A binder for this site on the DUF2513 domain-containing protein has a mixed chemical problem to solve. It must cover strands bearing valine, isoleucine and histidine while meeting the acidic and basic side chains around them, which are costly to strip of water unless they find a partner.

Target sequence: MGLEGKIEELRRDPSHSVSIHRGIRWADMKLEVDLVRQLLLHIEEHATRPISDLDSIKIDGWTKDQIDYHVVLLADAVFIEAGLHRVPDNEDPSLVRVIYSVRRLTYNGHEFLETVRDPAIWRKVKEKAKAVGAMTLPAIAQIGAAYVKAQLGLG

Starting minibinder, 88 residues: MSEEEKKLARERHKLIKRNLKKFKEEFKGMDPDDDDYEDARDILDAAQQAAFQGPLQVPLESLQILLRGFVKYSKEPSEELKEWKRSQ

Predicted complex (target, then binder):
Amino acid sequence: MGLEGKIEELRRDPSHSVSIHRGIRWADMKLEVDLVRQLLLHIEEHATRPISDLDSIKIDGWTKDQIDYHVVLLADAVFIEAGLHRVPDNEDPSLVRVIYSVRRLTYNGHEFLETVRDPAIWRKVKEKAKAVGAMTLPAIAQIGAAYVKAQLGLG
Amino acid sequence: MSEEEKKLARERHKLIKRNLKKFKEEFKGMDPDDDDYEDARDILDAAQQAAFQGPLQVPLESLQILLRGFVKYSKEPSEELKEWKRSQ
């Protein structure tokens, strides 16, 4: 049995699935601004009722680990209201394992989303943020707000 | 933590413990390629750890999240679990 067969055997064992798949470490996770935008849009669309909490969000093109990490990031940034339960990994606490229940966008989440909602503005915001080396959520919000204000003729 | 919140925490914790074995057995039969597999696994792992802790050592909202997960990912949830869900 070769290495490939040994890896496949480990993946089929529930006790080893975390070890083989392991997920992405908190320290190695990158902020994906496109995912932030897609998550806020998804939550706005689907979290419209108090009793219909969102858990297990799935968005094509993104892994569960990436989505879960960004849900935590959005909660930390106070862009969403969510219940979070961290799932400890006794062997590697740096792995991204969380169970969440997203209730709604906060006021801050709505305000951020408005700066990046329009796809044409979003493309310009990303180009500008990359050009100035500032791919952070506050910088994106600032740049986005400026483009939205210009589009509306407010200065 | 209020006395009412402590009572609720103990009730949720007991409900987790009573349904854990069945949930684990159903998970063992789950197709690893199922879209819900990783979510169900995370619920199971977290519920096992919560059951090991004392009922007041797990945040009250975390106990609710785990029970919602039991309802969502159980193939055949118990009647008490279904009743709990309706009361939420």

All structures and binding effects described here come from calculation, and none has been measured in a laboratory. The binder meets the target mainly through its second and third helices. Each variant is compared with the parent, the best design so far, and its mutations are carried forward only where stated.

What does K72R do in helix 3, where binder Lys72 forms a salt bridge with target Asp55?

Prediction: The effect is neutral. Arg72 keeps the bridge and rests against Asp55, while binder Tyr73 loses its hydrogen bond to target Ser56. Either positive side chain appears adequate here.

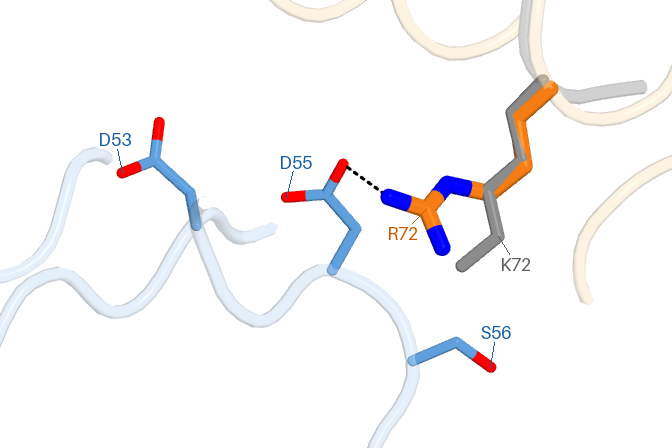
K72R is shown with the old side chain in gray, the new one in orange, and target Asp53, Asp55 and Ser56 in blue. Each close-up shows one of several predicted models, with close polar atoms joined by dashes; the text counts only contacts that most of the models share.

Binder Ala46, in helix 2, sits against target Val87. What happens when A46S adds a hydroxyl?

Prediction: The variant is disfavored by the calculation. It has no reliable placement on the target, but a plausible cost is putting a polar group against a nonpolar side chain.

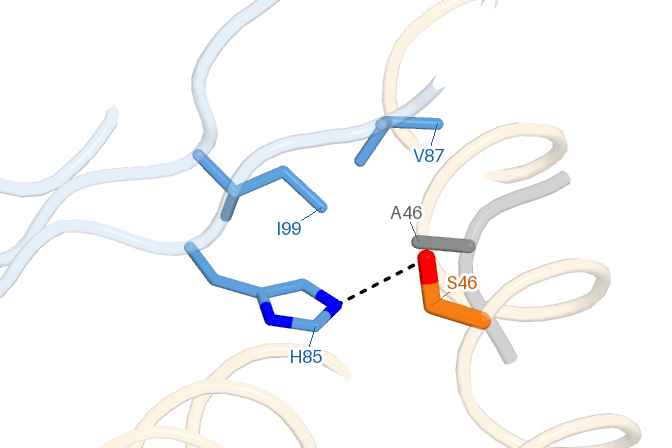
A46S is shown with target His85, Val87 and Ile99.

How does D36P fare at the start of helix 2, where binder Asp36 only grazes target Lys58?

Prediction: The mutation is predicted to destabilize the complex greatly. No dependable bound structure emerges. Proline removes a negative charge near the lysine and restricts the backbone, and either could be responsible.

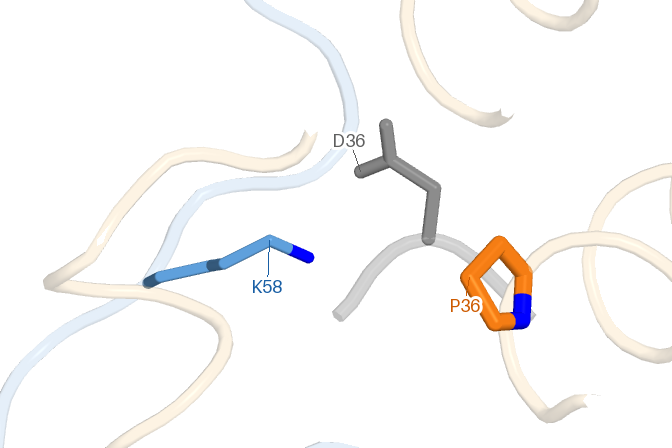
D36P is overlaid on the parent's pose beside target Lys58.

In helix 3, binder Leu66 leans on target His85, and binder Arg68 brushes target Asp53, Asp55 and Ser101. What follows from L66R with R68K?

Prediction: This variant is expected to be a much weaker binder. Its position on the target is uncertain. A charge in place of leucine may spoil nonpolar packing, and lysine offers fewer hydrogen bonds than arginine, but the effects cannot be separated.

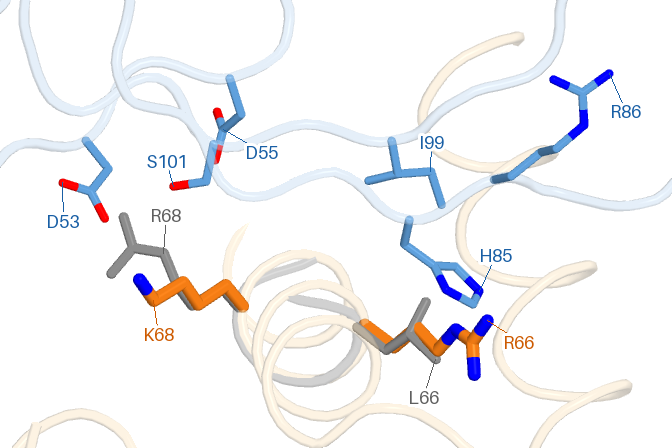
L66R and R68K are overlaid on the parent's pose with target Asp53, Asp55, His85, Arg86, Ile99 and Ser101.

Binder Asp42, in helix 2, pairs with target Lys64 and Arg97 and touches Ile99, while lying near the target's like-charged Asp68. What does D42G do?

Prediction: The computed effect is strongly negative, and the binder cannot be placed reliably. Losing the salt bridges probably outweighs any relief from repulsion, and glycine may also loosen the helix.

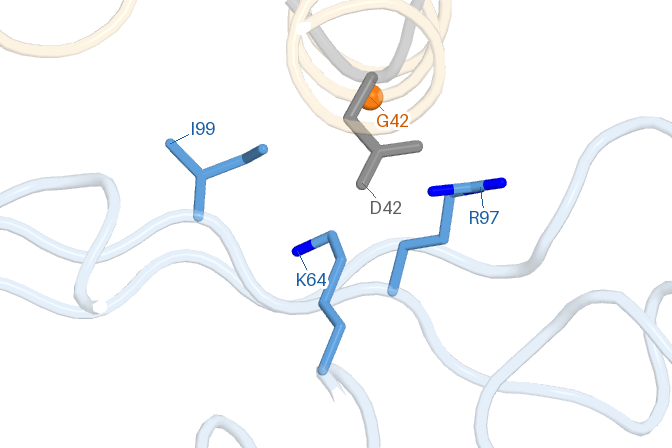
D42G is shown with target Lys64, Arg97 and Ile99.

What if L66F puts an aromatic ring where binder Leu66 meets target His85?

Prediction: The calculation heavily disfavors it and yields no trustworthy arrangement of the complex. Since phenylalanine is also hydrophobic, its bulk or flat shape is the likely difficulty.

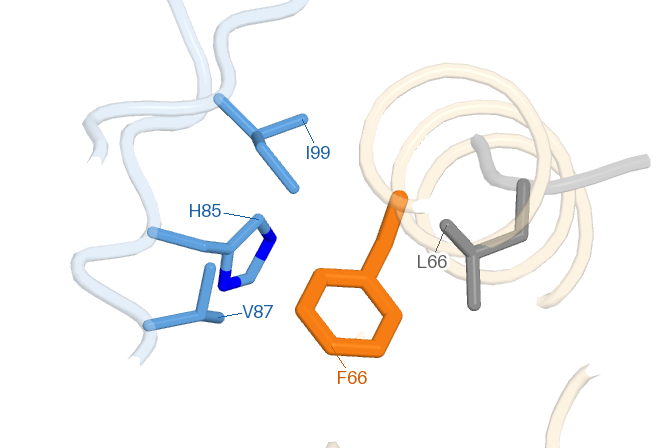
L66F appears beside target His85, Val87 and Ile99.

Binder Gln64, in helix 3, has no consistent contact with the target. What is the effect of Q64R?

Prediction: The mutation is predicted to stabilize the complex, and this variant becomes the parent. Arg64 forms a salt bridge with target Asp53. That pairing apparently outweighs both the nearby positive charge of target Arg103 and the loss of the bridge between binder Lys72 and target Asp55.

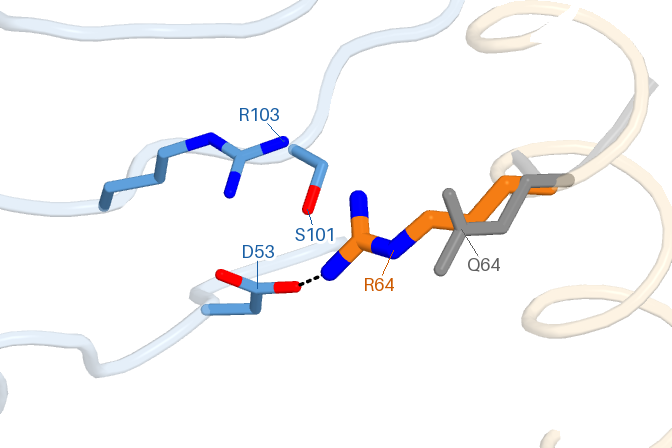
Q64R is shown with target Asp53, Ser101 and Arg103.

Farther along helix 3, binder Phe70 makes no lasting target contact and Tyr73 just reaches target Ser56. How do F70M and Y73F fare together?

Prediction: The pair is favored by the calculation, and both mutations enter the parent. Phe73 rests against Ser56, while Met70 still lacks a regular partner on the target. Binder Arg41 now touches target His21, binder Ile65 reaches target Tyr100, and binder Asp42 shifts its packing from target Ile99 to Arg97. The helices may settle better, though neither mutation can be credited alone.

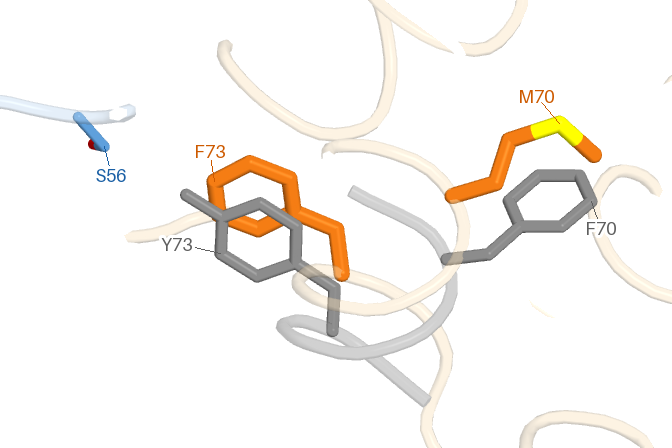
F70M and Y73F are shown with target Ser56.

Binder Arg41, in helix 2, hydrogen-bonds to target His21, while binder Arg68 lies against target Asp53 and forms a salt bridge with Asp55. What comes of R41L with R68N?

Prediction: A far weaker binder is expected, with no clear bound position. Both mutations remove a long, positive side chain that has polar partners, so either loss could matter.

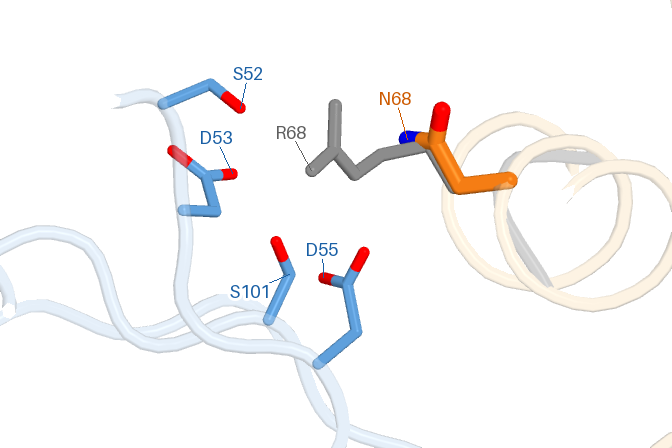
R68N is overlaid on the parent's pose with target Ser52, Asp53, Asp55 and Ser101.

Binder Arg64 pairs with target Asp53, close to target Arg103. What does the reversal R64Q do in the present parent?

Prediction: The computed effect is large and negative. Gln64 finds no steady partner, and the packing gained with F70M and Y73F disappears. Binder Lys72 regains target Asp55 and binder Asp45 hydrogen-bonds to target Asn90, but these seem poor substitutes for the bridge to Asp53.

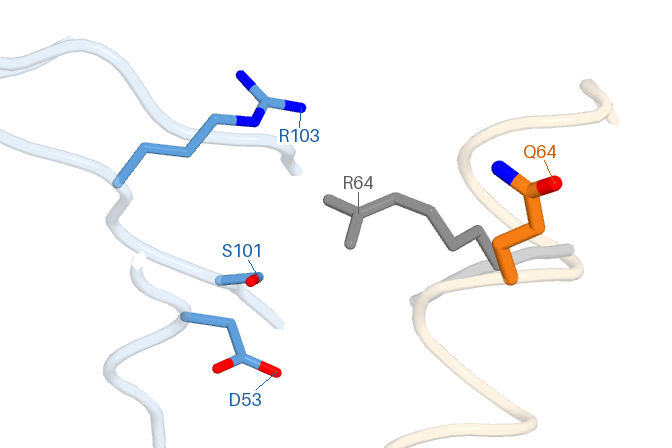
R64Q is shown with target Asp53, Ser101 and Arg103.

What happens when D45E lengthens binder Asp45, a helix 2 residue that forms a salt bridge with target Arg97?

Prediction: Modelled binding stays about the same. Glu45 keeps both the bridge and the packing against Arg97, suggesting that the flexible arginine accommodates either length of acid.

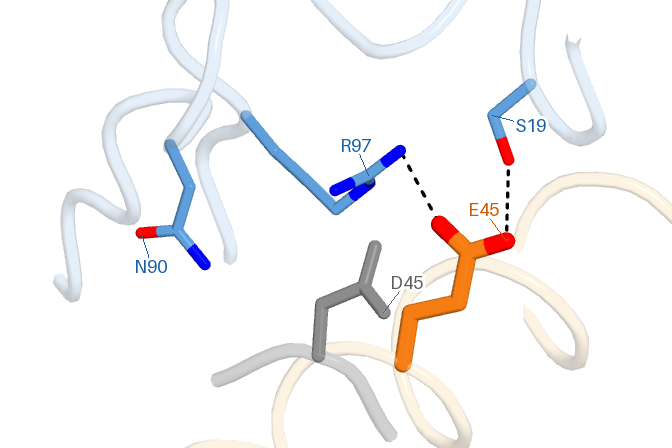
D45E appears with target Ser19, Asn90 and Arg97.

And when E38D shortens binder Glu38, which lies against target Lys64 from helix 2?

Prediction: The calculation has no real preference. Asp38 still touches the lysine, so the extra reach of glutamate seems unnecessary.

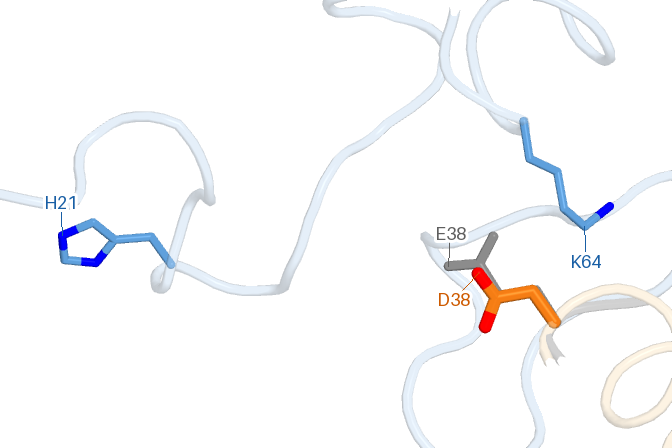
E38D is shown with target His21 and Lys64.

Binder Gln49, in helix 2, lightly touches target Val87, and binder Arg64 bridges to target Asp53. What do Q49S and R64E do together?

Prediction: They are predicted to destabilize the complex severely. Neither new residue holds a target contact, and packing against target His21 and Tyr100 is lost. An acid facing Asp53 is the likelier cause, given the result for R64Q, although this pair does not isolate it.

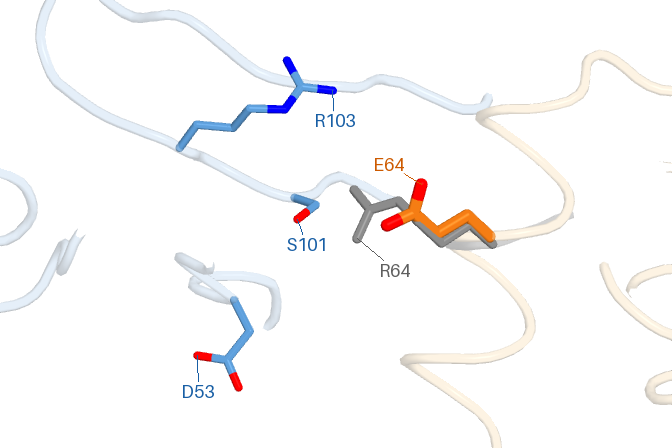
R64E is shown with target Asp53, Ser101 and Arg103.

Binder Ala46 skims target His85, Val87 and Ile99, while binder Ile65, in helix 3, covers target Gly83, Leu84, Ile99 and Tyr100. What about A46H with I65Y?

Prediction: The variant is strongly disfavored by the calculation, which finds no convincing way to seat it. The larger rings may hold the helices away from the target's strands, but the share due to each is unknown.

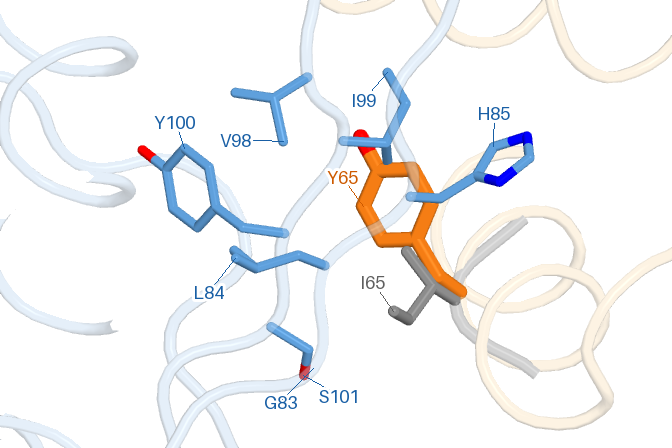
I65Y is overlaid on the parent's pose with target Gly83, Leu84, His85, Val98, Ile99, Tyr100 and Ser101.

How does I43V affect helix 2, where binder Ile43 contacts target Ile99?

Prediction: Expected binding is essentially unchanged. Val43 still reaches Ile99, although binder Arg41 stops packing against target His21. The smaller branched side chain appears sufficient.

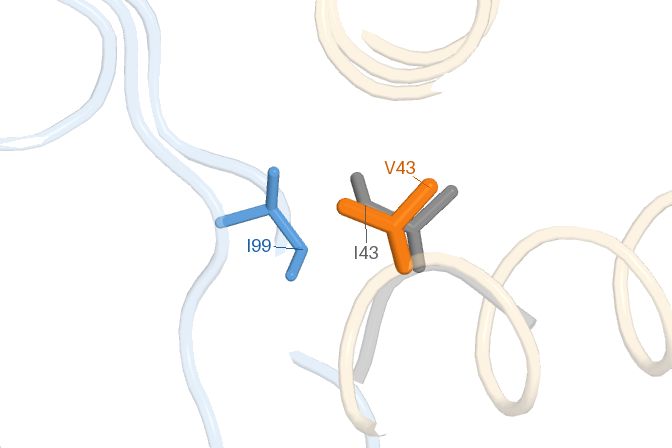
I43V is shown beside target Ile99.

In helix 3, binder Glu61 touches target Gly83 and pairs with target Arg103, while binder Arg68 engages target Asp53 and Asp55. What results from E61D with R68G?

Prediction: The variant is expected to bind much more weakly. Asp61 keeps its salt bridge but leaves Gly83, and Gly68 has no stable contact. Binder Lys72 picks up Asp55, yet some packing against target Arg97 and Tyr100 is lost. The missing arginine, a more flexible helix and the shorter acid could all contribute.

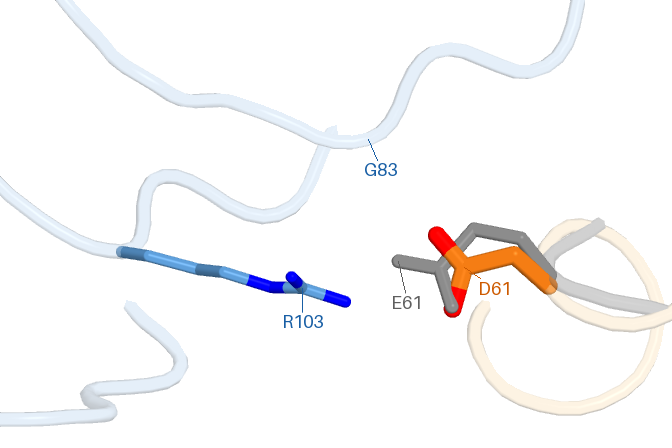
E61D is shown with target Gly83 and Arg103, with the parent overlaid on the variant's pose.

What does L66I do by moving the branch point of binder Leu66, which rests on target His85?

Prediction: The computed effect is positive, making this variant the parent. Ile66 also rests on His85, while binder Arg41 loses its packing against target His21 and lies near the like-charged target Arg97. These contacts do not explain the gain, though isoleucine may simply fit the space better.

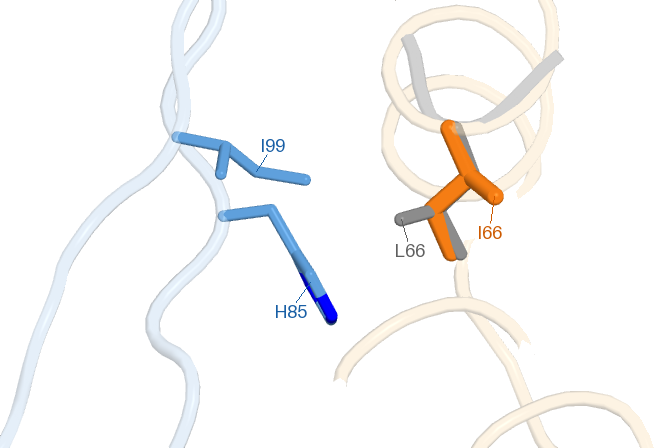
L66I is shown with target His85 and Ile99.

In this parent, binder Gln49 hydrogen-bonds to target Asn90 and the backbone of target Pro88. What does Q49S do alone?

Prediction: Little changes in calculated binding. Ser49 gives up the hydrogen bonds and touches Pro88, so those bonds may be worth little more than bonds to water. This also points to R64E as the likely liability in the earlier pair.

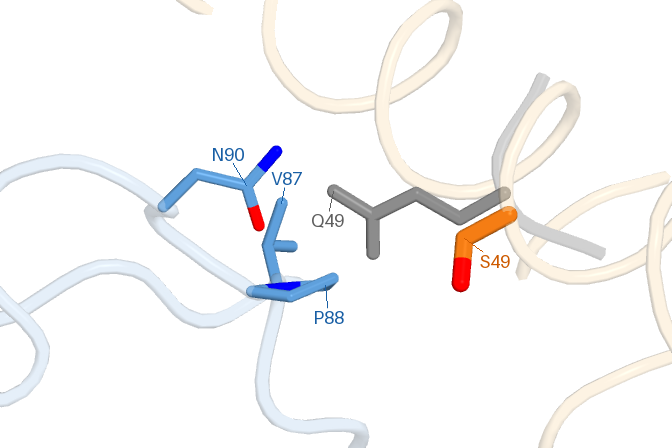
Q49S is shown with target Val87, Pro88 and Asn90.

The best design overall carries Q64R, L66I, F70M and Y73F, and is predicted to be a much stronger binder than the start, with a confidently modelled interface.

Final sequence: MSEEEKKLARERHKLIKRNLKKFKEEFKGMDPDDDDYEDARDILDAAQQAAFQGPLQVPLESLRIILRGMVKFSKEPSEELKEWKRSQ

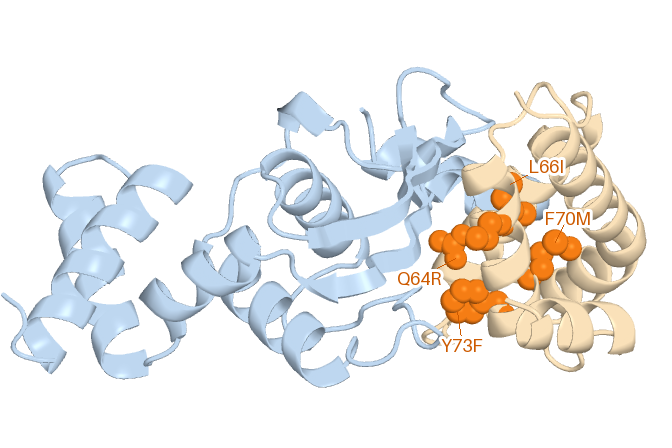
The whole final complex is shown with the target in pale blue, the binder in pale orange, and side chains that differ from the start as orange spheres.

What, then, does this target want from a binder?

The predictions favor matching charges around a closely fitted nonpolar center. On helix 3, the clearest preference is for binder Arg64 facing target Asp53. Binder Arg68 pairs with target Asp55 and binder Glu61 with target Arg103, and both seem worth keeping, although they are changed only alongside other positions. On helix 2, the calculation favors binder Asp42 between target Lys64 and Arg97. Binder Asp39, which is not varied, bridges to target Lys58 and Lys64. Either acid serves at binder positions 38 and 45, lysine or arginine at 72, and glutamine or serine at 49.

Against the target's strands, the favored binder side chains are compact and aliphatic: isoleucine or valine at 43, alanine at 46, and isoleucine at 66, with Ile65 retained beside it. Binder Met70 and Phe73 are favored as a pair. The predictions argue against glutamine or an acid at binder position 64, phenylalanine at 66, serine at 46, glycine at 42 and proline at 36. With less certainty, because the evidence comes from paired mutations, they also discourage large rings at 46 and 65, a positive charge at 66 and leucine at 41.